Student: The target is UPF0342 protein Cdeb_01565 from Caldibacillus debilis.

Target sequence: MPEDMYEVASQLGKAIRESEEFAALKEKYDELLKDDIARKIFDDFRVLQMRLQEKQMMGQPVSDAELMDAQKLALQVQQNEKILSLIEAEQRMGTVMNEINEIFMKPLAELYKILE

Starting binder: MPSSFERLKALIELLELGKKIEKVAEKNGASKEKVQSFVKKAYQLFDDEFNENFGGFDDFNEDEVEEILEEIFDEVVKEIEND

Computed backbone of the complex, before any changes:
Amino acid sequence: MPEDMYEVASQLGKAIRESEEFAALKEKYDELLKDDIARKIFDDFRVLQMRLQEKQMMGQPVSDAELMDAQKLALQVQQNEKILSLIEAEQRMGTVMNEINEIFMKPLAELYKILE
Amino acid sequence: MPSSFERLKALIELLELGKKIEKVAEKNGASKEKVQSFVKKAYQLFDDEFNENFGGFDDFNEDEVEEILEEIFDEVVKEIEND
């Protein structure tokens, strides 16, 4: 009997955990956690990105000071090899997850195309 | 597909565009509500175009981001001036 959808999804989760992309991402996180300076910059980058995205979604203005802070933080990220390496690993993992998502969504995408 | 850093840089450029739109709309006498609506439209247009051009596996291109922002700016400014 073929596995049900939930059992197959569980097996996919195991495959993701065992992937080279996941291992690389975990390695870069572990390396970042050992560097307090890089960790602080990365934390600030994540917080800023979320706050600016919220303002964009709400159509809210940003102050000149907020924009200057964002530009400064972007420069700090660009100068830090551990952060850039982590971001690259996140991108590679994200690409895999997008490919997997396209496979999952294909039956629904095809169905909705018929309704167009 | 853009990295999270490339996404932040694009967002910073979009917010800079929003500041320019605010100034143009205010100079043209738009109410605060209208100014916000023009900025929000620019943000929405960018979100749609960015995801259409970079939502798949295609390579990220900073020159294309600048072109998208320039087109959005021109479109929104025309709406402000025709308001």
């Amino acid at each position: 009997m073929p596995e049900d959808m939930y059992e197959v999804a569980s097996q996919l989760g195991k495959a993701i955990r065992e992937s080279e992309e996941f291992a690389a991402l975990k390695e870069k996180y572990d390396e970042l956690l050992k560097d307090d300076i890089a960790r602080k910059i990365f934390d600030d980058f994540r917080v800023l990105q979320m706050r600016l995205q919220e303002k964009q979604m709400m159509g809210q203005p940003v102050s000149d000071a907020e924009l200057m802070d964002a530009q400064k933080l972007a420069l700090q990220v660009q100068q830090n090899e551990k952060i850039l390496s982590l971001i690259e690993a996140e991108q590679r993992m994200g690409t895999v997850m997008n490919e997997i998502n396209e496979i999952f969504m294909k039956p629904l995408a095809e169905l909705y195309k018929i309704l167009e | 597909m853009p990295s999270s850093f490339e996404r932040l840089k694009a967002l910073i450029e979009l917010l800079e565009l929003g500041k320019k739109i605010e100034k143009v709309a205010e100079k043209n006498g738009a109410s605060k509500e209208k100014v916000q609506s023009f900025v929000k439209k620019a943000y929405q247009l960018f979100d749609d175009e960015f995801n259409e051009n970079f939502g798949g596996f295609d390579d990220f291109n900073e020159d294309e981001v600048e072109e998208i922002l320039e087109e959005i700016f021109d479109e929104v400014v025309k709406e402000i001036e025709n308001d």

Tutor: All structures and binding outcomes discussed here are computed, not measured.

Student: Does asparagine in place of the binder's Lys19 disrupt association with the target?

Tutor: No, predicted association is essentially unaffected. Lys19, on the first helix, forms a salt bridge with target Asp64 and a hydrogen bond to the backbone of target Val62. Neutral asparagine keeps only the hydrogen bond, though new contacts with target Gln60 and Pro61 elsewhere may compensate. The starting binder remains the working design.

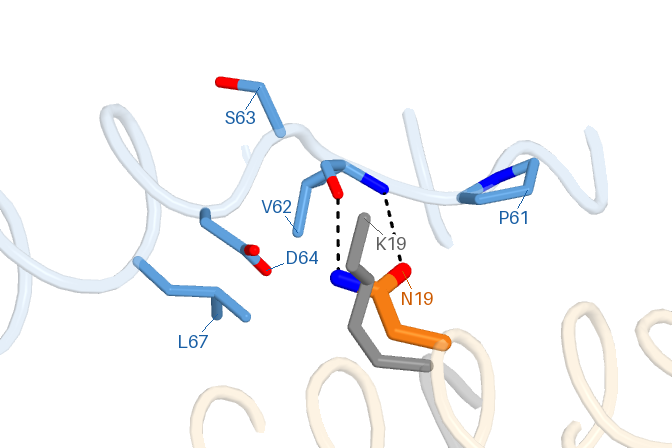
Asparagine (orange) in place of binder Lys19 (gray), with target residues including Val62 and Asp64 (blue). Throughout, dashed lines are the polar contacts of just the one model drawn; the text goes by what most predictions agree on, which may be fewer bonds.

Student: What is the expected effect of phenylalanine in place of Leu15?

Tutor: It is expected to enhance binding. Leucine at this first-helix position rests against target Leu52 and Val62. Phenylalanine keeps both and also reaches target Gln56, so the larger ring probably fills the space between the target's helix and loop more fully, although binder Leu8 and Leu14 lose some contact. Phe15 joins the working design.

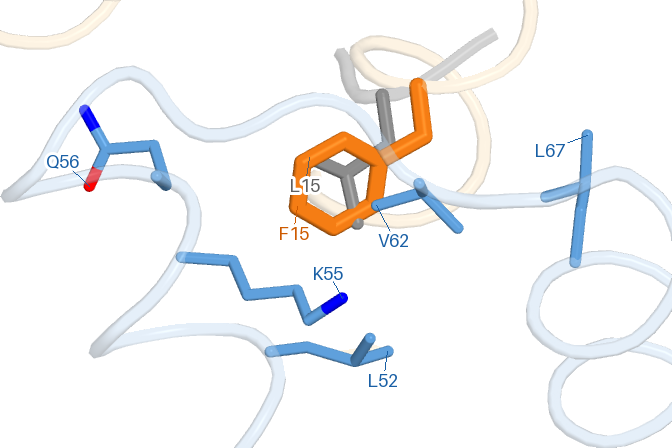
Phenylalanine in place of binder Leu15, with target Leu52, Gln56 and Val62.

Student: How does the variant with tyrosine in place of Phe5 fare against the working design?

Tutor: It fares worse in the prediction. Phe5, early in the first helix, sits among target Phe45, Ala74, Val77, Gln78, Leu84 and Ile87. Tyrosine hydrogen-bonds to Gln78 but loses Leu84. Its hydroxyl may cost more to accommodate in this mostly nonpolar pocket than the new bond repays, and Phe5 stays.

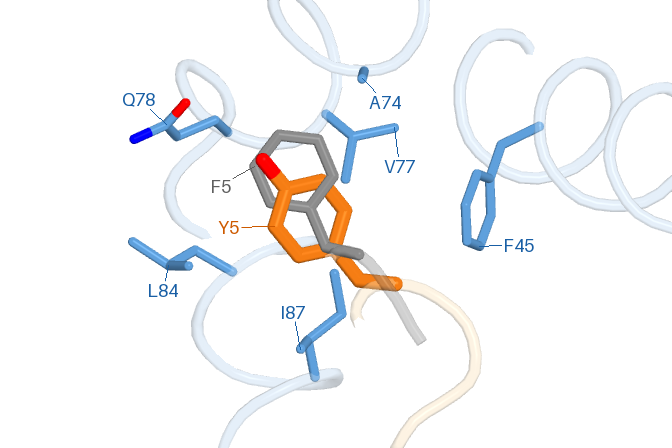
Tyrosine in place of binder Phe5, with target Phe45, Gln78 and Leu84.

Student: Does histidine in place of Ser3 hurt or help binding?

Tutor: It hurts predicted binding. Ser3, in the binder's opening loop, lies against target Gln91, whereas histidine only grazes target Gln49. Binder Met1 also loses its backbone hydrogen bond to Gln91, and Phe5 loses target Leu84. The bulkier side chain seems to unsettle this end of the binder, so serine is kept.

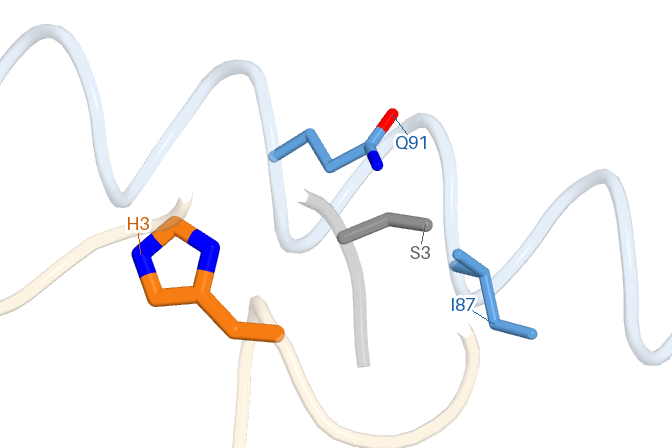
Histidine in place of binder Ser3, with target Ile87 and Gln91.

Student: Does leucine in place of Phe57 disrupt association?

Tutor: No, modelled association is about the same. Phe57 reaches from a binder loop to target Asn98 and Glu102, while leucine makes no lasting contact. A ring against such polar residues apparently contributes little. The working design is unchanged.

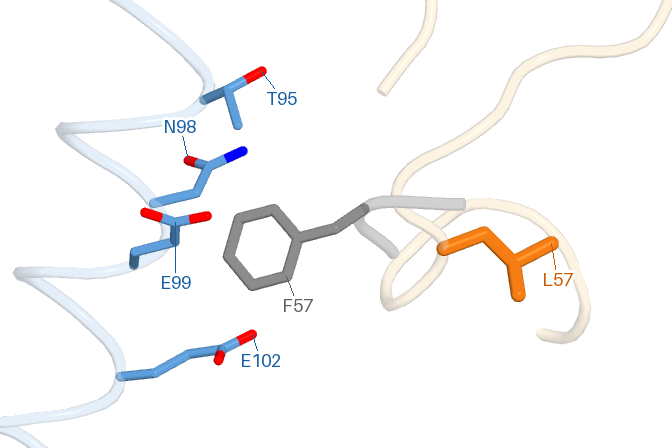
Leucine in place of binder Phe57, with target Asn98 and Glu102.

Student: What effect is expected from threonine in place of Phe5 together with tyrosine in place of Ile12?

Tutor: They are expected to diminish binding greatly. In the working design, Phe5 fills its nonpolar pocket and Ile12, further along the helix, meets target Ala70 and Gln71. The variant cannot be placed reliably on the target, so its contacts are unknown. Small, polar threonine may leave the pocket empty, and tyrosine may crowd its site, but their effects cannot be separated. Neither is kept.

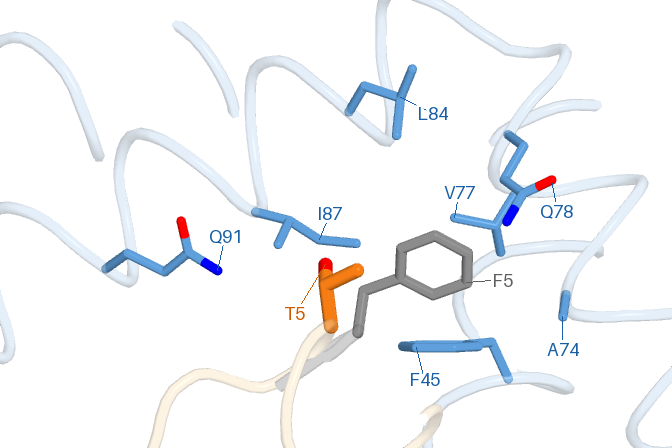
Threonine in place of binder Phe5, with target Phe45, Val77 and Ile87.

Student: How does the variant with isoleucine in place of Leu11 compare?

Tutor: It is predicted to fare worse. Leu11, on the first helix, touches target Leu52, Gln53 and Gln56. Isoleucine loses Gln56, although binder Leu14 picks that residue up. The two side chains are the same size, so branching close to the backbone probably suits this site less well. Leu11 stays.

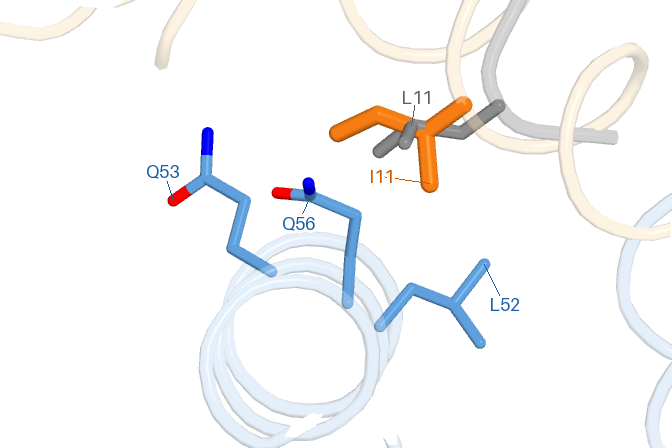
Isoleucine in place of binder Leu11, with target Leu52, Gln53 and Gln56.

Student: Say whether methionine in place of Ser4, with tyrosine in place of Leu11, hurts or helps.

Tutor: The pair hurts predicted binding severely. Ser4, at the start of the first helix, touches target Phe45 and makes a backbone hydrogen bond to target Gln49. Methionine loses that bond and extends to target Phe42 and Arg46, while tyrosine keeps the same partners as Leu11. The added bulk may strain the fit, but the contacts do not show which substitution is responsible. Both are dropped.

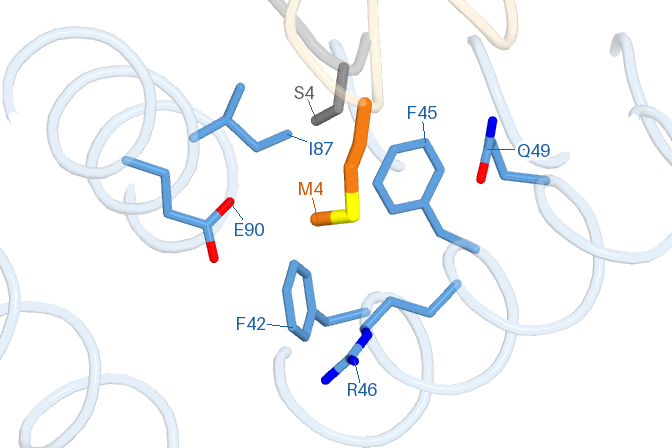
Methionine in place of binder Ser4, with target Phe42, Phe45, Arg46 and Gln49.

Student: Do phenylalanine in place of Leu8 and lysine in place of Glu16 disrupt association?

Tutor: No, they are predicted to promote it. Both lie on the first helix. Leu8 rests only on target Phe45, whereas phenylalanine also reaches Leu48, Gln49, Leu52, Ala70 and Ala74, spanning a largely nonpolar groove. Lysine keeps the contact Glu16 makes with target Leu67 but loses the hydrogen bond to target Gln71. Filling the groove is a plausible explanation, though neither substitution is tested alone. Both enter the working design.

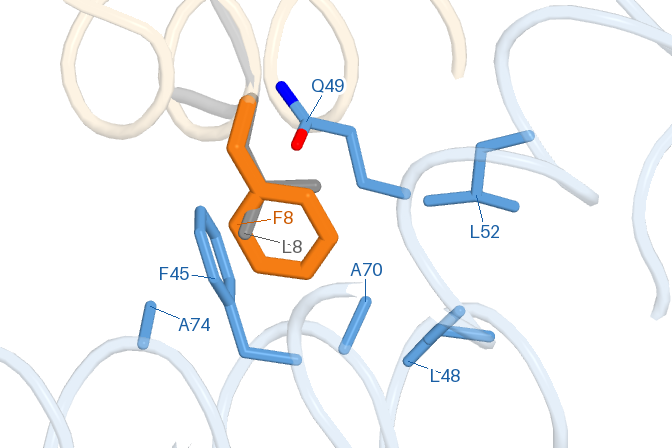
Phenylalanine in place of binder Leu8, with target Phe45, Leu48, Leu52 and Ala74.

Student: What is the expected effect of glutamine in place of Arg7 and leucine in place of Lys9?

Tutor: They are expected to have essentially no effect. Arginine and glutamine alike only brush target Gln49 and Gln53, and position 9 trades a faint contact with target Gln78 for one with Ala74. These first-helix positions appear to be peripheral, and neither substitution is adopted.

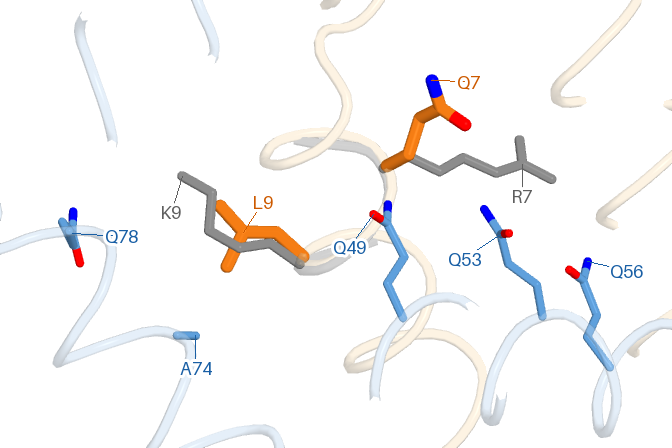
Glutamine and leucine in place of binder Arg7 and Lys9, with target Gln49, Gln53, Ala74 and Gln78.

Student: How does the variant with leucine in place of Phe5 fare?

Tutor: It fares about equally in the prediction. Leucine keeps target Ala74, Val77 and Gln78 but loses Phe45, Leu84 and Ile87, while binder Lys9 gains a hydrogen bond to Gln78. Taken with the tyrosine result, this suggests that nonpolar character matters more here than an aromatic ring. The working design keeps Phe5.

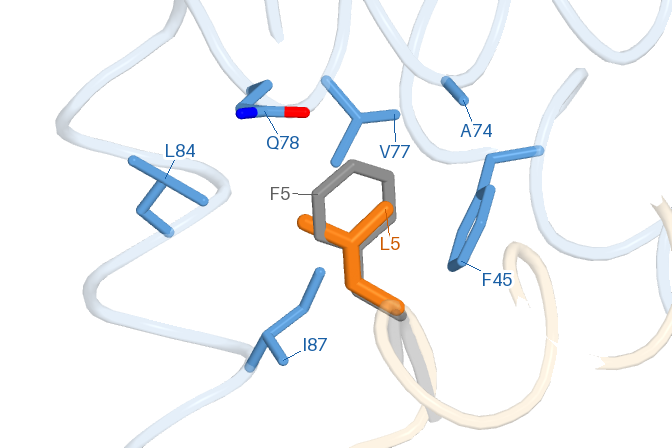
Leucine in place of binder Phe5, with target Ala74, Val77 and Gln78.

Student: Do leucine in place of Ile12 and aspartate in place of Phe15 hurt or help?

Tutor: They hurt computed binding badly. Ile12 sits against target Ala70 and Gln71, whereas leucine only skims Leu52, Leu67 and Ala70. Aspartate touches target Val62 and hydrogen-bonds to its backbone, but gives up the ring's contacts with Leu52 and Gln56. A charge on this nonpolar patch is probably costly, though looser packing at position 12 may contribute. Neither is carried forward.

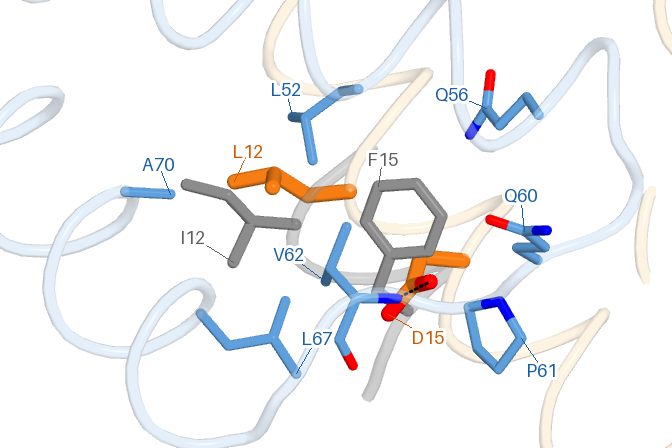
Leucine and aspartate in place of binder Ile12 and Phe15, with target Leu52, Val62 and Ala70.

Student: In the present working design, does asparagine in place of Lys19 disrupt association?

Tutor: No, predicted association is again about the same. This time both the salt bridge to target Asp64 and the hydrogen bond to target Val62 disappear, leaving only glancing contacts. Neither polar interaction therefore seems essential. Lys19 remains.

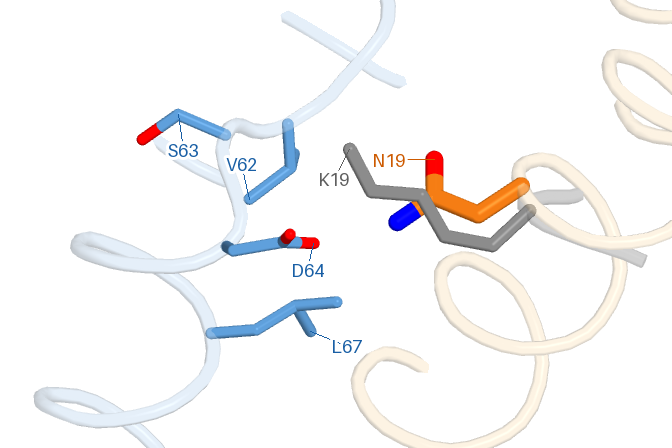
Asparagine in place of binder Lys19, with target Val62, Asp64 and Leu67.

Student: What should I expect from aspartate in place of Phe8 and asparagine in place of Asp47?

Tutor: A large drop in predicted binding. Aspartate retains only target Phe45 and Gln49, and binder Met1, Ser3 and Ser4 lose interactions with target Gln91 or Gln49. Position 47, on the second helix, hardly meets target Gln56 before or after. A short, charged side chain in the nonpolar groove is the likelier cause, although this variant does not isolate it. Both are discarded.

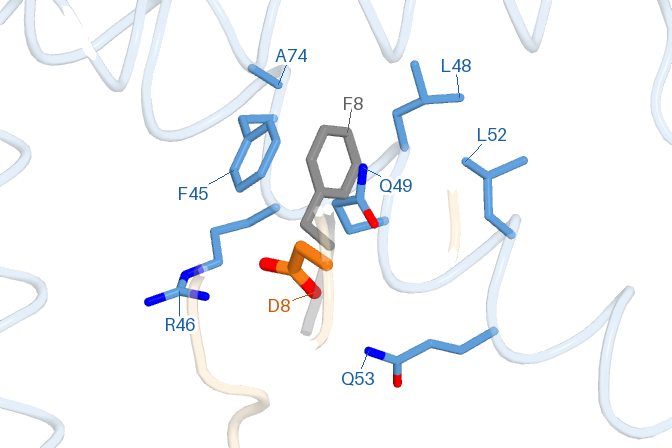
Aspartate in place of binder Phe8, with target Phe45, Leu48, Gln49 and Leu52.

Student: How does the variant with serine in place of Met1 and tryptophan in place of Glu22 compare?

Tutor: It is predicted to fare about equally. Position 1 hydrogen-bonds to target Gln91 through its backbone, which serine does too. Tryptophan, on the first helix, settles against target Pro61, which Glu22 scarcely reaches, but the added contact brings no evident gain. The working design stands.

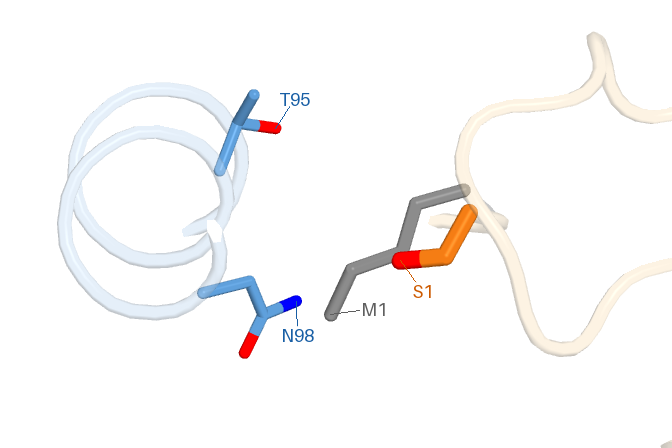
Serine in place of binder Met1, with target Thr95 and Asn98.

Student: Say whether serine in place of Met1, with leucine in place of Phe5, hurts or helps.

Tutor: Neither, by the prediction. The backbone bond to target Gln91 persists, and leucine here reaches all of the ring's target partners except Leu84. This again suggests that the pocket accepts a somewhat smaller nonpolar side chain. Met1 and Phe5 stay.

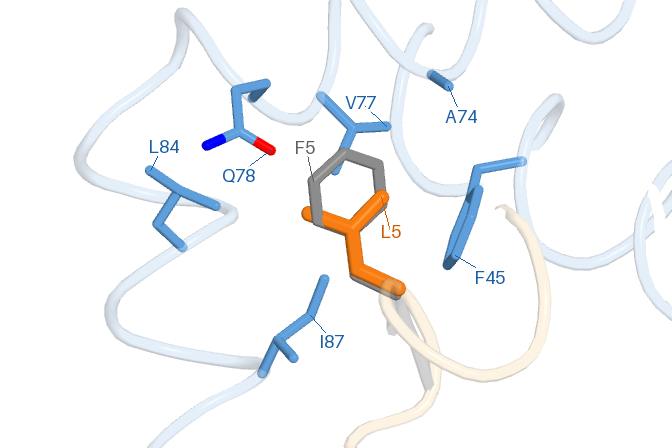
Leucine in place of binder Phe5, with target Phe45, Leu84 and Ile87.

Student: Does isoleucine in place of Lys16 disrupt association?

Tutor: No, computed association is about unchanged. Both side chains lean on target Leu67, so carbon contact seems sufficient and the positive charge unnecessary. Lys16 is retained.

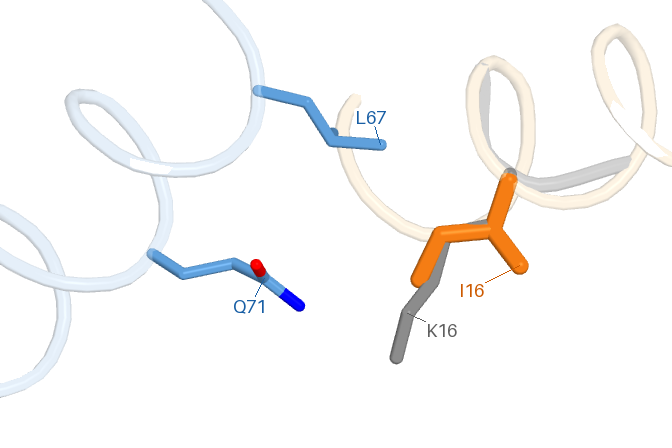
Isoleucine in place of binder Lys16, with target Leu67 and Gln71.

Student: Which design comes out best overall?

Tutor: The one with phenylalanine in place of both Leu8 and Leu15, and lysine in place of Glu16. It is predicted to bind better than the starting binder, with a confidently modelled interface.

Final sequence: MPSSFERFKALIELFKLGKKIEKVAEKNGASKEKVQSFVKKAYQLFDDEFNENFGGFDDFNEDEVEEILEEIFDEVVKEIEND

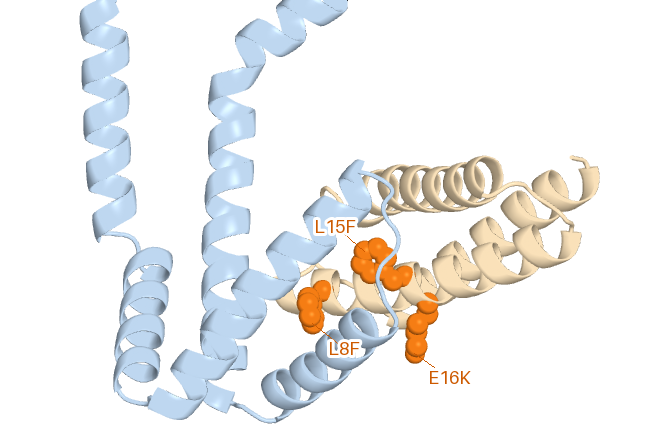
The final complex, with the target pale blue, the binder pale orange, and binder Phe8, Phe15 and Lys16 as orange spheres.

Student: What does this target want from a binder?

Tutor: The predictions favor a nonpolar helix face built on binder positions 5, 8, 11, 12 and 15. Position 5 takes phenylalanine or leucine in the pocket around target Val77. Phenylalanine is favored at 15, against target Leu52 and Val62, and probably at 8, between target Phe45 and Ala70. Leucine is preferred at 11. Isoleucine at 12 and serine at 4 are the safer choices, though their alternatives appear only in paired substitutions. Binder positions 1, 7, 9, 16, 19, 22 and 57 tolerate the replacements tried.

The predictions argue against tyrosine at 5, isoleucine at 11 and histidine at 3. On the less direct evidence of paired substitutions, they also argue against added bulk at 4, 11 or 12, and against small polar or charged side chains at 5, 8 or 15.